Client: The target is an extradiol dioxygenase from Gammaproteobacteria: MAICRVDTVSIPVSDQNQALQFYRDVLGFELIRDHAESQQTRWVQLVPKGAETTISLVKPFAGMEAGGIQGLVVQTYDIQSTHQELTGRGVALSEIITMMEGRFATFNDPDGNGWVLIESTGSMLA

The starting nanobody, numbered sequentially along its chain, is: DVQLVESGGGLVQPGGSLRLSCAASESISGISLLAWYRQGPGEQRELVAVILTGDITVYADSVKGRFTISRDNAKNMVYLLMSNLRPEDTAVYYCNRDTKAPWGQGTQVTVSS

Folding the sequences together gives this model.
Amino acid sequence: MAICRVDTVSIPVSDQNQALQFYRDVLGFELIRDHAESQQTRWVQLVPKGAETTISLVKPFAGMEAGGIQGLVVQTYDIQSTHQELTGRGVALSEIITMMEGRFATFNDPDGNGWVLIESTGSMLA
Amino acid sequence: DVQLVESGGGLVQPGGSLRLSCAASESISGISLLAWYRQGPGEQRELVAVILTGDITVYADSVKGRFTISRDNAKNMVYLLMSNLRPEDTAVYYCNRDTKAPWGQGTQVTVSS
């Protein structure tokens, strides 16, 4: 059988502790791996609760810059509640935009990696 | 605060084309949402097109297939290419990132025979 799922997306960050605070403590992702292989190499991996595709917070490698990934997409079942909660935790979200295809908002992580938050019923970004 | 200045409007006949420009005072490469709005005579300001992080674009139904939003981060510009213009597209066009931020003066587009 061919490719069955995206396993992990690498997110280039300048400071893995700062990024971990954002993704785990602010966004509510579950930390599944935090292992220092050496003083220079640390593996930090998180997943939204109940999801299978993980993210890895990586120091940039060849061809990457911290904050350089754009167009990452996550879903919520209730964008108004999620927007209010994340704004209250200090995330600088855009306004919720309502189009015929659905509702969405955007935010950046501390390094400038760009995310779109969509409401789960939308297919507008397909 | 990023200041956004609209330009490129004018008088055009039905079926014509125009490209609007939005010049930003600071880098837009870190701005995850930029949009064009318009306000016709006696009407409320309405969303026309949105460009998101990763250059994902979304359009109001009234302009789909006729308008194209784009951005050029190197030039700190956002564009709206308008094709097959109709009289109902007559409006002052604004670009903005946040409707709570101050609006620019906008640029007038008039579609008339």

Consultant: All structures and binding changes here are computed predictions, not observations.

Client: Do Val58Leu and Tyr59Val together weaken or strengthen the binder's association with the target?

Consultant: They are predicted to strengthen it, so both are kept. In CDR2, Leu58 retains valine's packing against target Met99 and Phe104 and also reaches Glu101, while position 59 stays peripheral. Binder Asp61 no longer sits near the like-charged Glu101. Either effect could help, but the mutations aren't separated.

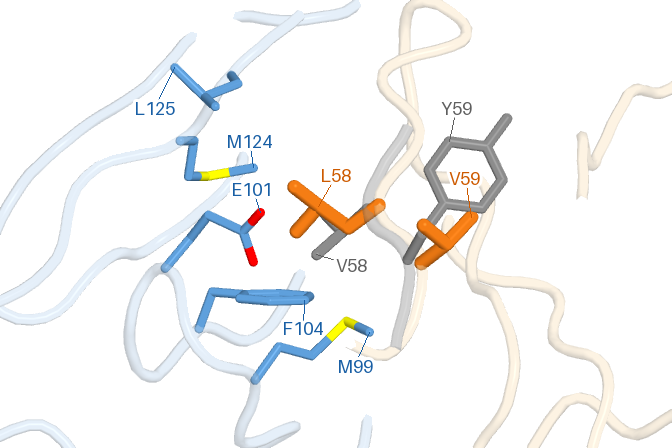
Val58Leu and Tyr59Val near target Met99, Glu101 and Phe104, with old side chains gray, new ones orange and target residues blue. Throughout, dashed lines are the polar contacts of just the one model drawn; the text follows the consensus of the predictions, so the two can differ.

Client: Is the Gly30Pro, Ile56Thr mutant a better binder than the best design so far?

Consultant: No, it is predicted to be far poorer, with no reliable placement on the target. Gly30 in CDR1 makes a backbone hydrogen bond to target Asn108, which proline might disrupt. Ile56 only grazes the target, but could also matter.

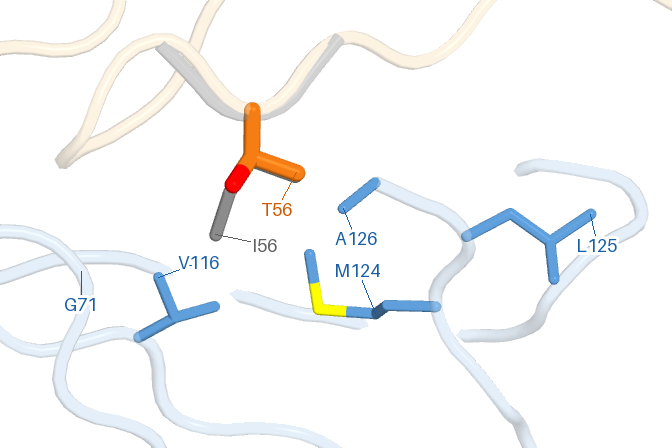
Ile56Thr, overlaid on the earlier pose, near target Gly71 and Val116.

Client: Tell me what Thr99Tyr does to affinity.

Consultant: It sharply lowers predicted affinity, leaving the binding pose uncertain. Thr99 in CDR3 packs against target Glu95 and hydrogen-bonds to it through side chain and backbone. Tyrosine probably cannot fit that close arrangement.

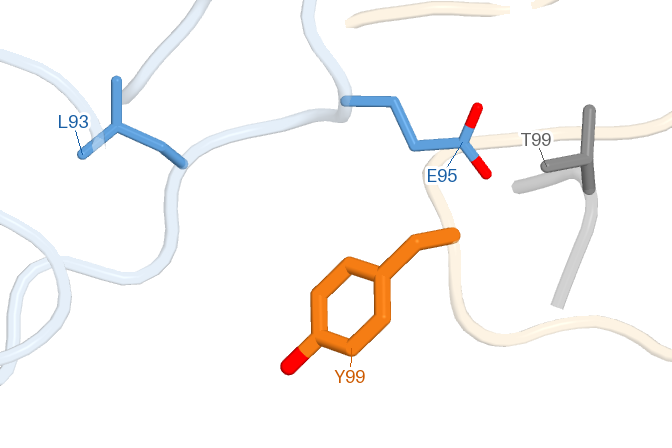
Thr99Tyr, overlaid on the earlier pose, near target Leu93 and Glu95.

Client: Following Ser32Asn, how does the binder compare with the best design so far?

Consultant: It binds far worse in the model. In CDR1, serine's hydrogen bond to target Thr106 gives way to bonds with Asn108 and the Phe107 backbone. Binder Gly30 loses its own bond to Asn108, so asparagine may be displacing the loop.

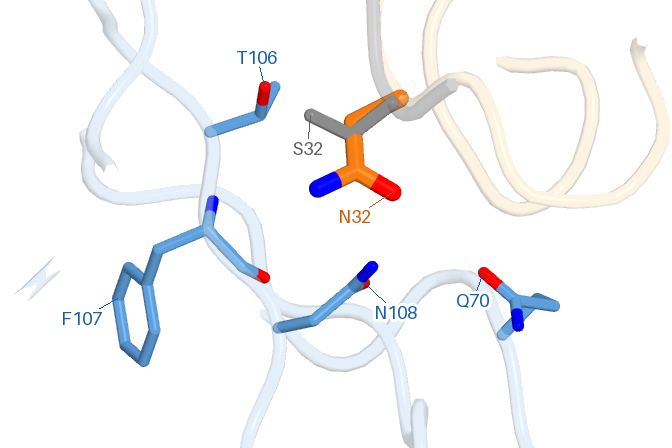
Ser32Asn beside target Thr106, Phe107 and Asn108.

Client: Do Gly54Ala and Ile56Leu weaken or strengthen the association?

Consultant: They greatly weaken it in the prediction, and no dependable pose emerges. Both CDR2 residues only brush the target, Gly54 at Gln70 and Gly71, Ile56 at Gly71 and Val116, so contacts explain little. The loop may need glycine's flexibility.

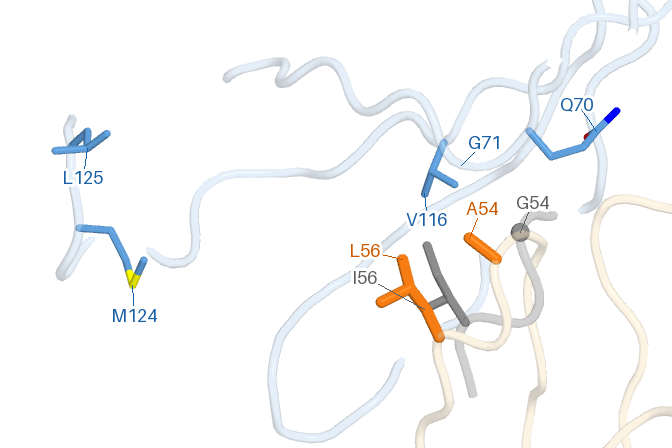
Gly54Ala and Ile56Leu near target Gln70, Gly71 and Val116.

Client: Is the Gly30Lys mutant a better binder?

Consultant: Yes, it is predicted to be better, and becomes the best design so far. Lysine preserves the backbone bond to target Asn108, adds hydrogen bonds to the Ala66 and Asp111 backbones, and packs against Gly67 and Gly112. Its long, amine-tipped chain seems suited to reaching these loop carbonyls.

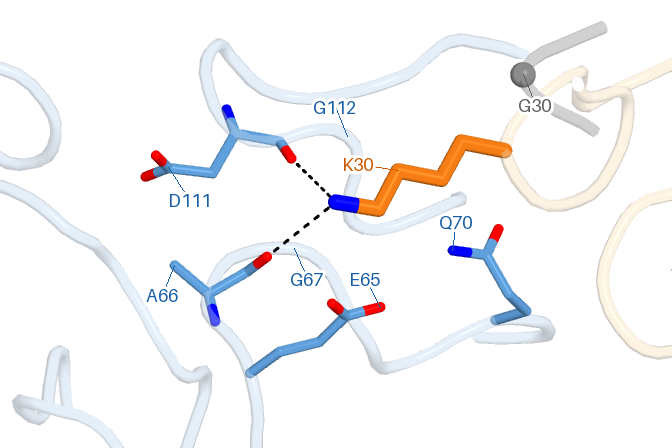
Gly30Lys among target Ala66, Gly67, Asp111 and Gly112.

Client: What do Lys30Ser, Leu33Asp and Leu52Ser do to affinity?

Consultant: They lower it steeply in the model, which cannot place the mutant convincingly. Besides removing lysine's reach, they put polar groups where Leu33 meets target Ser94, Ile97 and Thr106, and Leu52 meets Phe104, Thr106 and Val116. Lost hydrophobic packing is plausible, though no single mutation can be blamed.

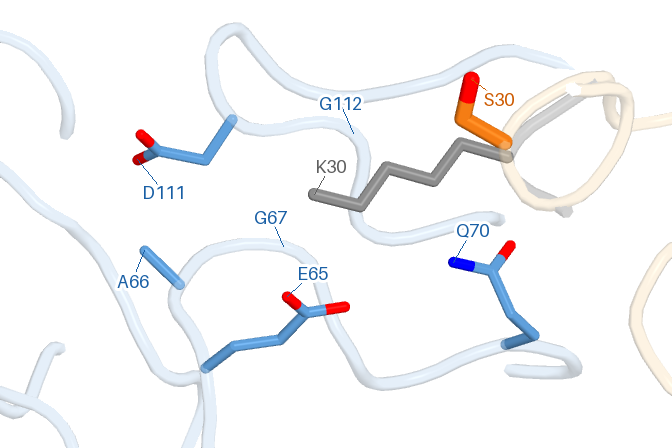
Lys30Ser, overlaid on the earlier pose, near target Ala66, Gly67 and Asp111.

Client: Following Ser29Gly, Ser32Gly and Thr53Ser, how does the binder compare?

Consultant: It is expected to bind better, and all three carry forward. Gly32 bonds to target Thr106 through its backbone. In CDR2, Ser53 gives up threonine's packing but keeps hydrogen bonds to target Gln70 and the Gly71 backbone, adding one to the Gly114 backbone. Position 29 stays marginal, and Lys30 switches its bond from target Ala66 to Gly67. Smaller residues may seat the loops better, but the credit can't be divided.

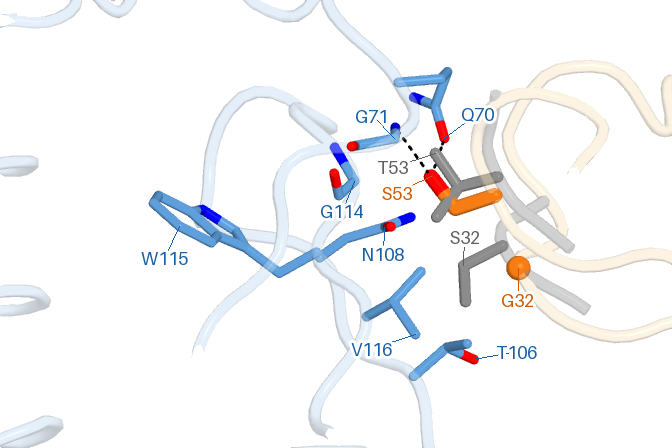
Thr53Ser and Ser32Gly near target Gln70, Gly71, Thr106 and Gly114.

Client: Do Lys30Arg, Gly32Asn and Thr99Ser weaken or strengthen the association?

Consultant: The prediction is a major weakening. Arg30 forms a salt bridge with target Glu65 but abandons lysine's contacts. Asn32 again engages target Phe107 and Asn108, and Ser99 loses threonine's hydrogen bonds to Glu95. The new contacts apparently don't repay those losses.

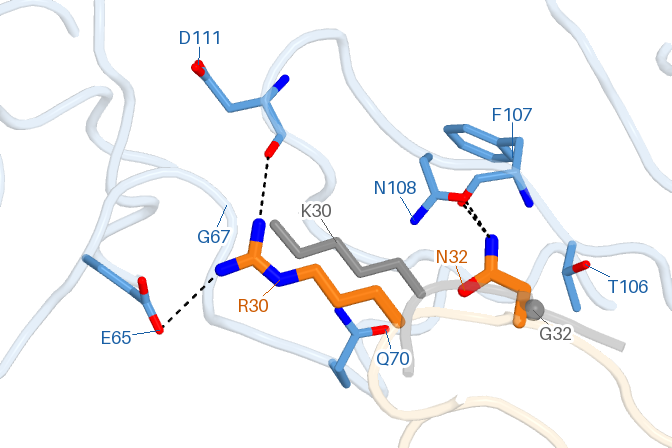
Lys30Arg and Gly32Asn near target Glu65, Thr106, Phe107 and Asn108.

Client: Is the Gly32Asn, Ile56Leu mutant a better binder?

Consultant: No, it is modelled as much poorer. Asn32 bonds to target Thr106, Phe107 and Asn108, but Lys30 loses its hold on target Gly67 and Gly112, and Leu56 makes no lasting contact. As with Ser32Asn, asparagine's gains seem to come at position 30's expense.

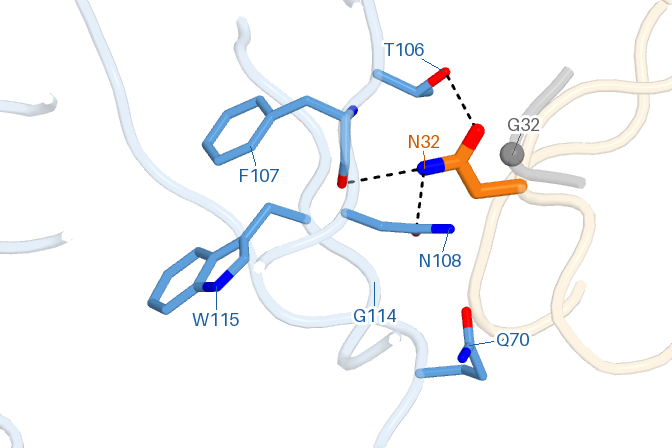
Gly32Asn beside target Thr106, Phe107 and Asn108.

Client: Tell me what Val59Ile does to affinity.

Consultant: It leaves predicted affinity about the same, so valine stays. Either residue only skims target Met99, and the extra carbon apparently finds little to do.

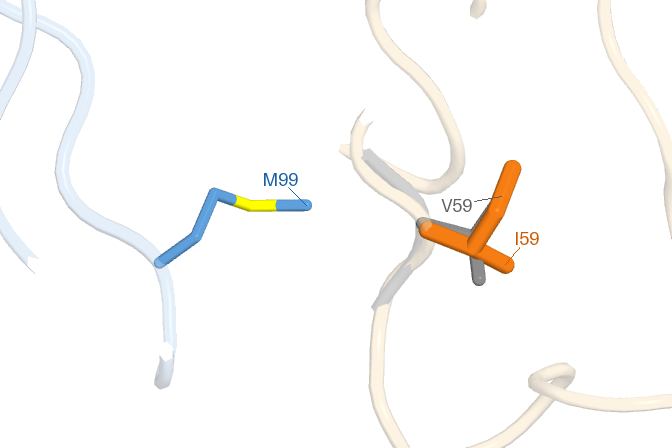
Val59Ile near target Met99.

Client: Following Gly29Ser, Lys30Thr and Asp98His, how does the binder compare?

Consultant: It binds far worse computationally, without a trustworthy pose. Threonine is probably too short for lysine's bonds to target Gly67 and Asp111. Histidine removes CDR3 Asp98's like-charge pairing with target Glu95, but any benefit is hidden in this combination.

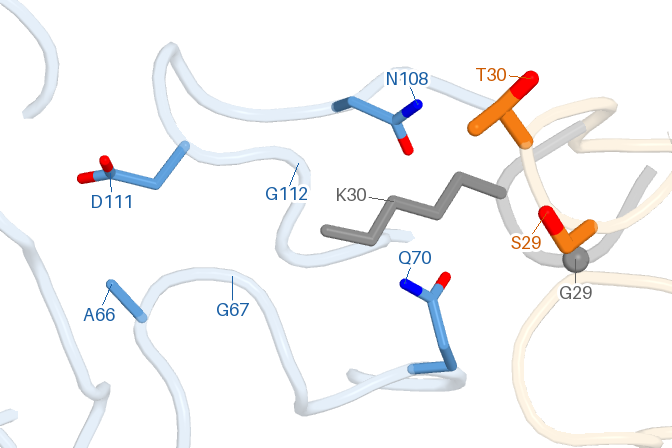
Lys30Thr and Gly29Ser near target Gly67, Gln70 and Asp111.

Client: Do Leu58Ile, Val59Pro and Asp98Leu weaken or strengthen the association?

Consultant: They are predicted to weaken it severely, and the pose is unresolved. Proline could distort the backbone beside position 58, which packs against target Met99 and Phe104. Asp98 also rests against target Glu95, so replacing it may cost something despite their shared charge.

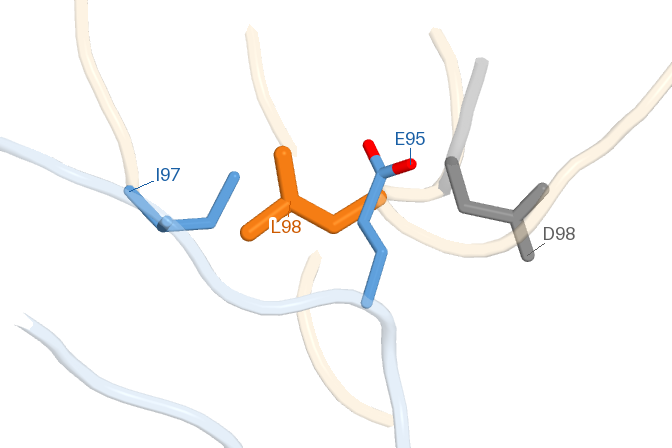
Asp98Leu, overlaid on the earlier pose, near target Glu95 and Ile97.

Client: Is the Lys30Tyr mutant a better binder?

Consultant: No, it is predicted to be poorer. The backbone bond to target Asn108 survives, but the bonds to Gly67 and Asp111 and the packing on Gly112 vanish. This supports a role for lysine's flexible side chain that a rigid ring cannot fill.

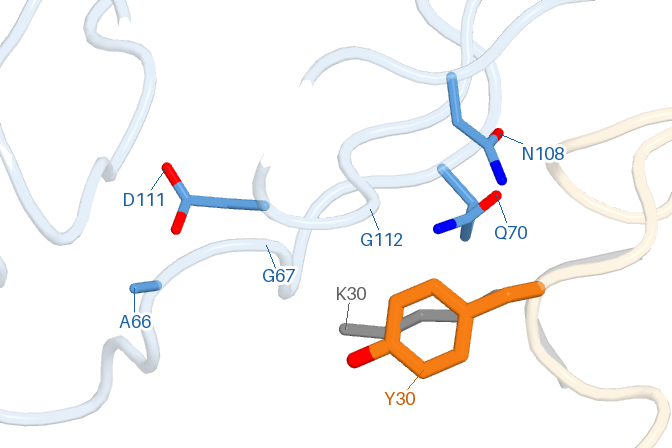
Lys30Tyr near target Gly67, Asn108, Asp111 and Gly112.

Client: What does Gly54Leu do to affinity?

Consultant: It lowers computed affinity greatly. Leucine packs against target Gln70 and Gly71, which glycine only brushes, but CDR1 suffers: Lys30 loses its bond to target Asp111, Gly32 its bond to Thr106, and Leu33 its contact with Ser94. The side chain may nudge the whole binder out of position.

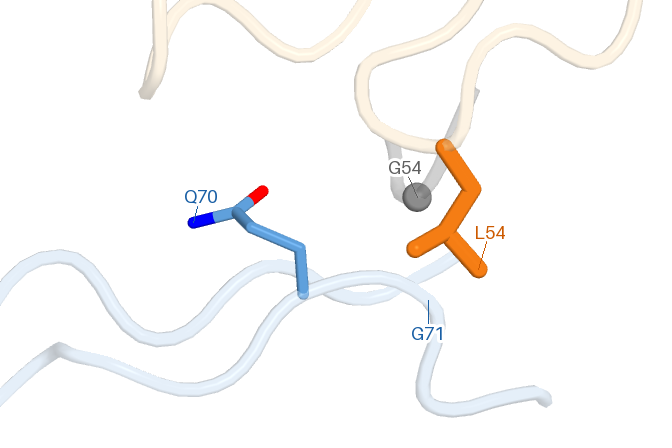
Gly54Leu beside target Gln70 and Gly71.

Client: Following Gly29Lys, Leu33Met and Gly54Ser, how does the binder compare?

Consultant: It is expected to bind worse. Lys29 and Ser54 add no firm contact, and Met33 keeps target Ile97 but loses Ser94. Binder Gly32 and Leu52 both lose their hold on target Thr106, suggesting a looser fit that can't be assigned to one mutation.

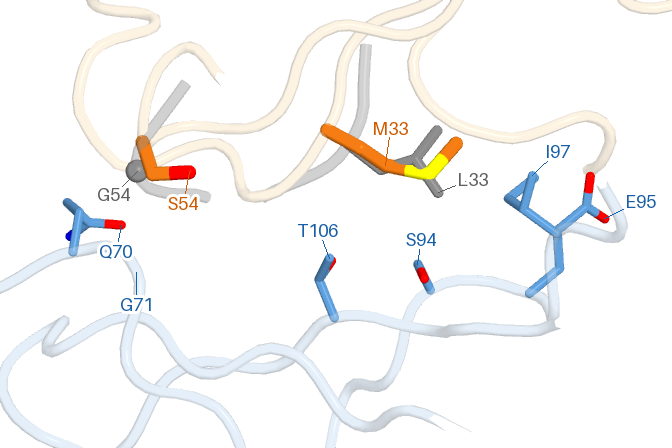
Leu33Met and Gly54Ser near target Gln70, Gly71, Ser94 and Ile97.

Client: Do Leu52Phe, Gly54Thr and Asp98Glu weaken or strengthen the association?

Consultant: They weaken it markedly in the model, with no clear docking position. Each enlarges a side chain: at 52 against target Phe104 and Val116, at 54 near Gln70, and at 98 beside the like-charged Glu95. Crowding is plausible but unconfirmed.

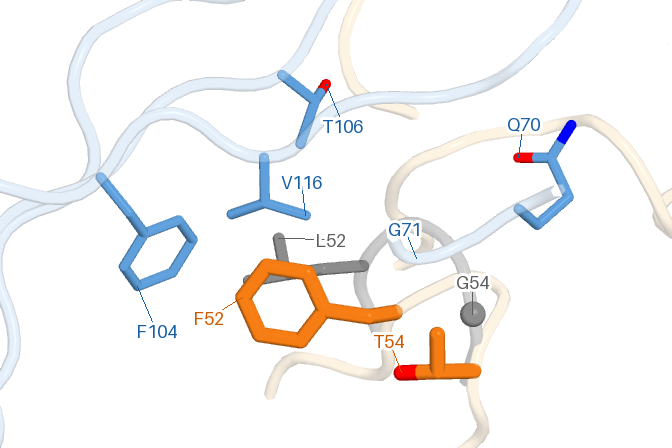
Leu52Phe and Gly54Thr near target Gln70, Gly71, Phe104 and Val116.

Client: Is the Gly32Ala mutant a better binder?

Consultant: No, it is predicted to be far poorer, and its placement is doubtful. A methyl group might disturb glycine's backbone bond to target Thr106. Size alone can't explain this, since the larger serine fits in earlier designs, perhaps because its hydroxyl supplies a bond instead.

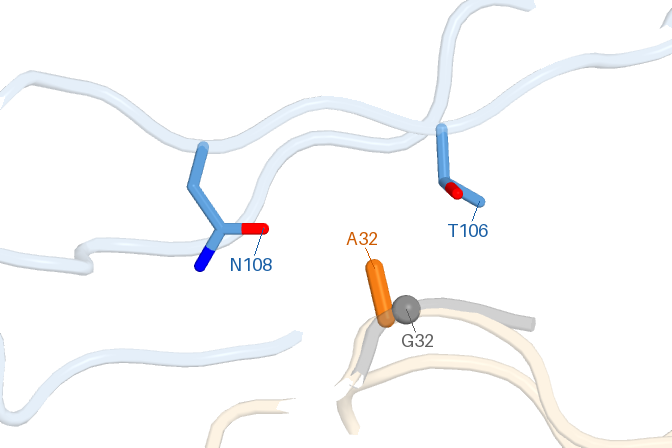
Gly32Ala near target Thr106 and Asn108.

Client: Tell me what Leu52Glu does to affinity.

Consultant: Predicted affinity drops sharply, and no credible pose remains. Leucine lies against target Phe104, Thr106 and Val116, a largely nonpolar patch where burying a carboxylate would probably be costly.

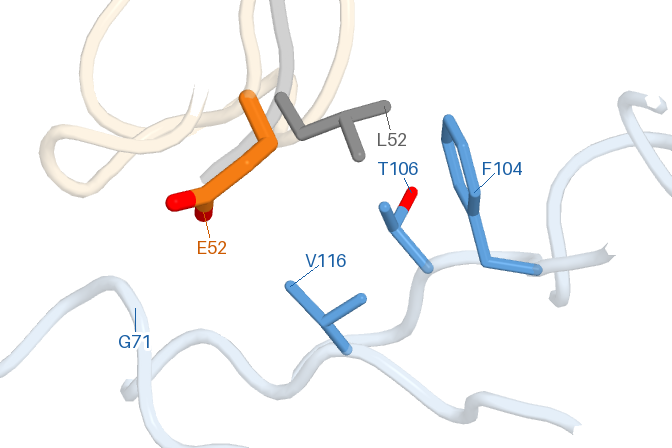
Leu52Glu, overlaid on the earlier pose, near target Phe104, Thr106 and Val116.

Client: Which design is best overall?

Consultant: The one carrying Ser29Gly, Gly30Lys, Ser32Gly, Thr53Ser, Val58Leu and Tyr59Val. It is predicted to bind far better than the start, with a confidently modelled interface.

Its sequence is: DVQLVESGGGLVQPGGSLRLSCAASESIGKIGLLAWYRQGPGEQRELVAVILSGDITLVADSVKGRFTISRDNAKNMVYLLMSNLRPEDTAVYYCNRDTKAPWGQGTQVTVSS

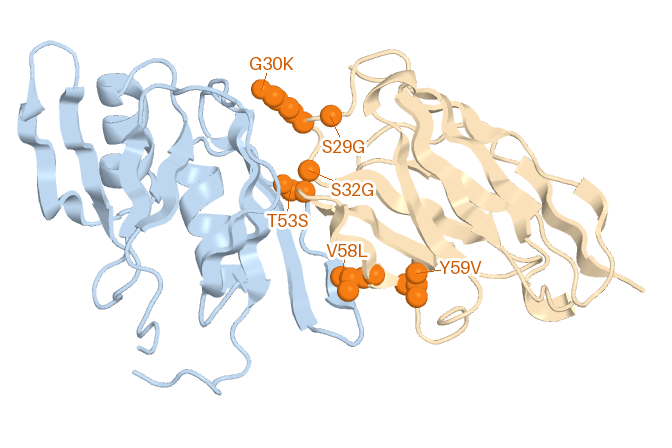
The final complex, with the target pale blue, the binder pale orange and side chains that differ from the start as orange spheres.

Client: So what does this target want from a binder?

Consultant: The predictions favor leucines at binder positions 33, 47, 52 and 58, covering target Ile97, Met99, Phe104 and Val116. Around them, they favor well-placed polar contacts: Lys30 reaching the target's Gly67 and Asp111 backbones, Gly32 close against Thr106, a small hydroxyl at 53 for Gln70, Gly71 and Gly114, and Thr99 holding Glu95. Framework Lys64 keeps a salt bridge with target Glu101, while position 59 accepts valine or isoleucine.

They disfavor negative charge at 52, aromatic rings at 30 and 99, asparagine or alanine at 32, and replacing Gly54, most clearly with leucine. Extra contacts at one position tend not to pay when existing bonds elsewhere are lost.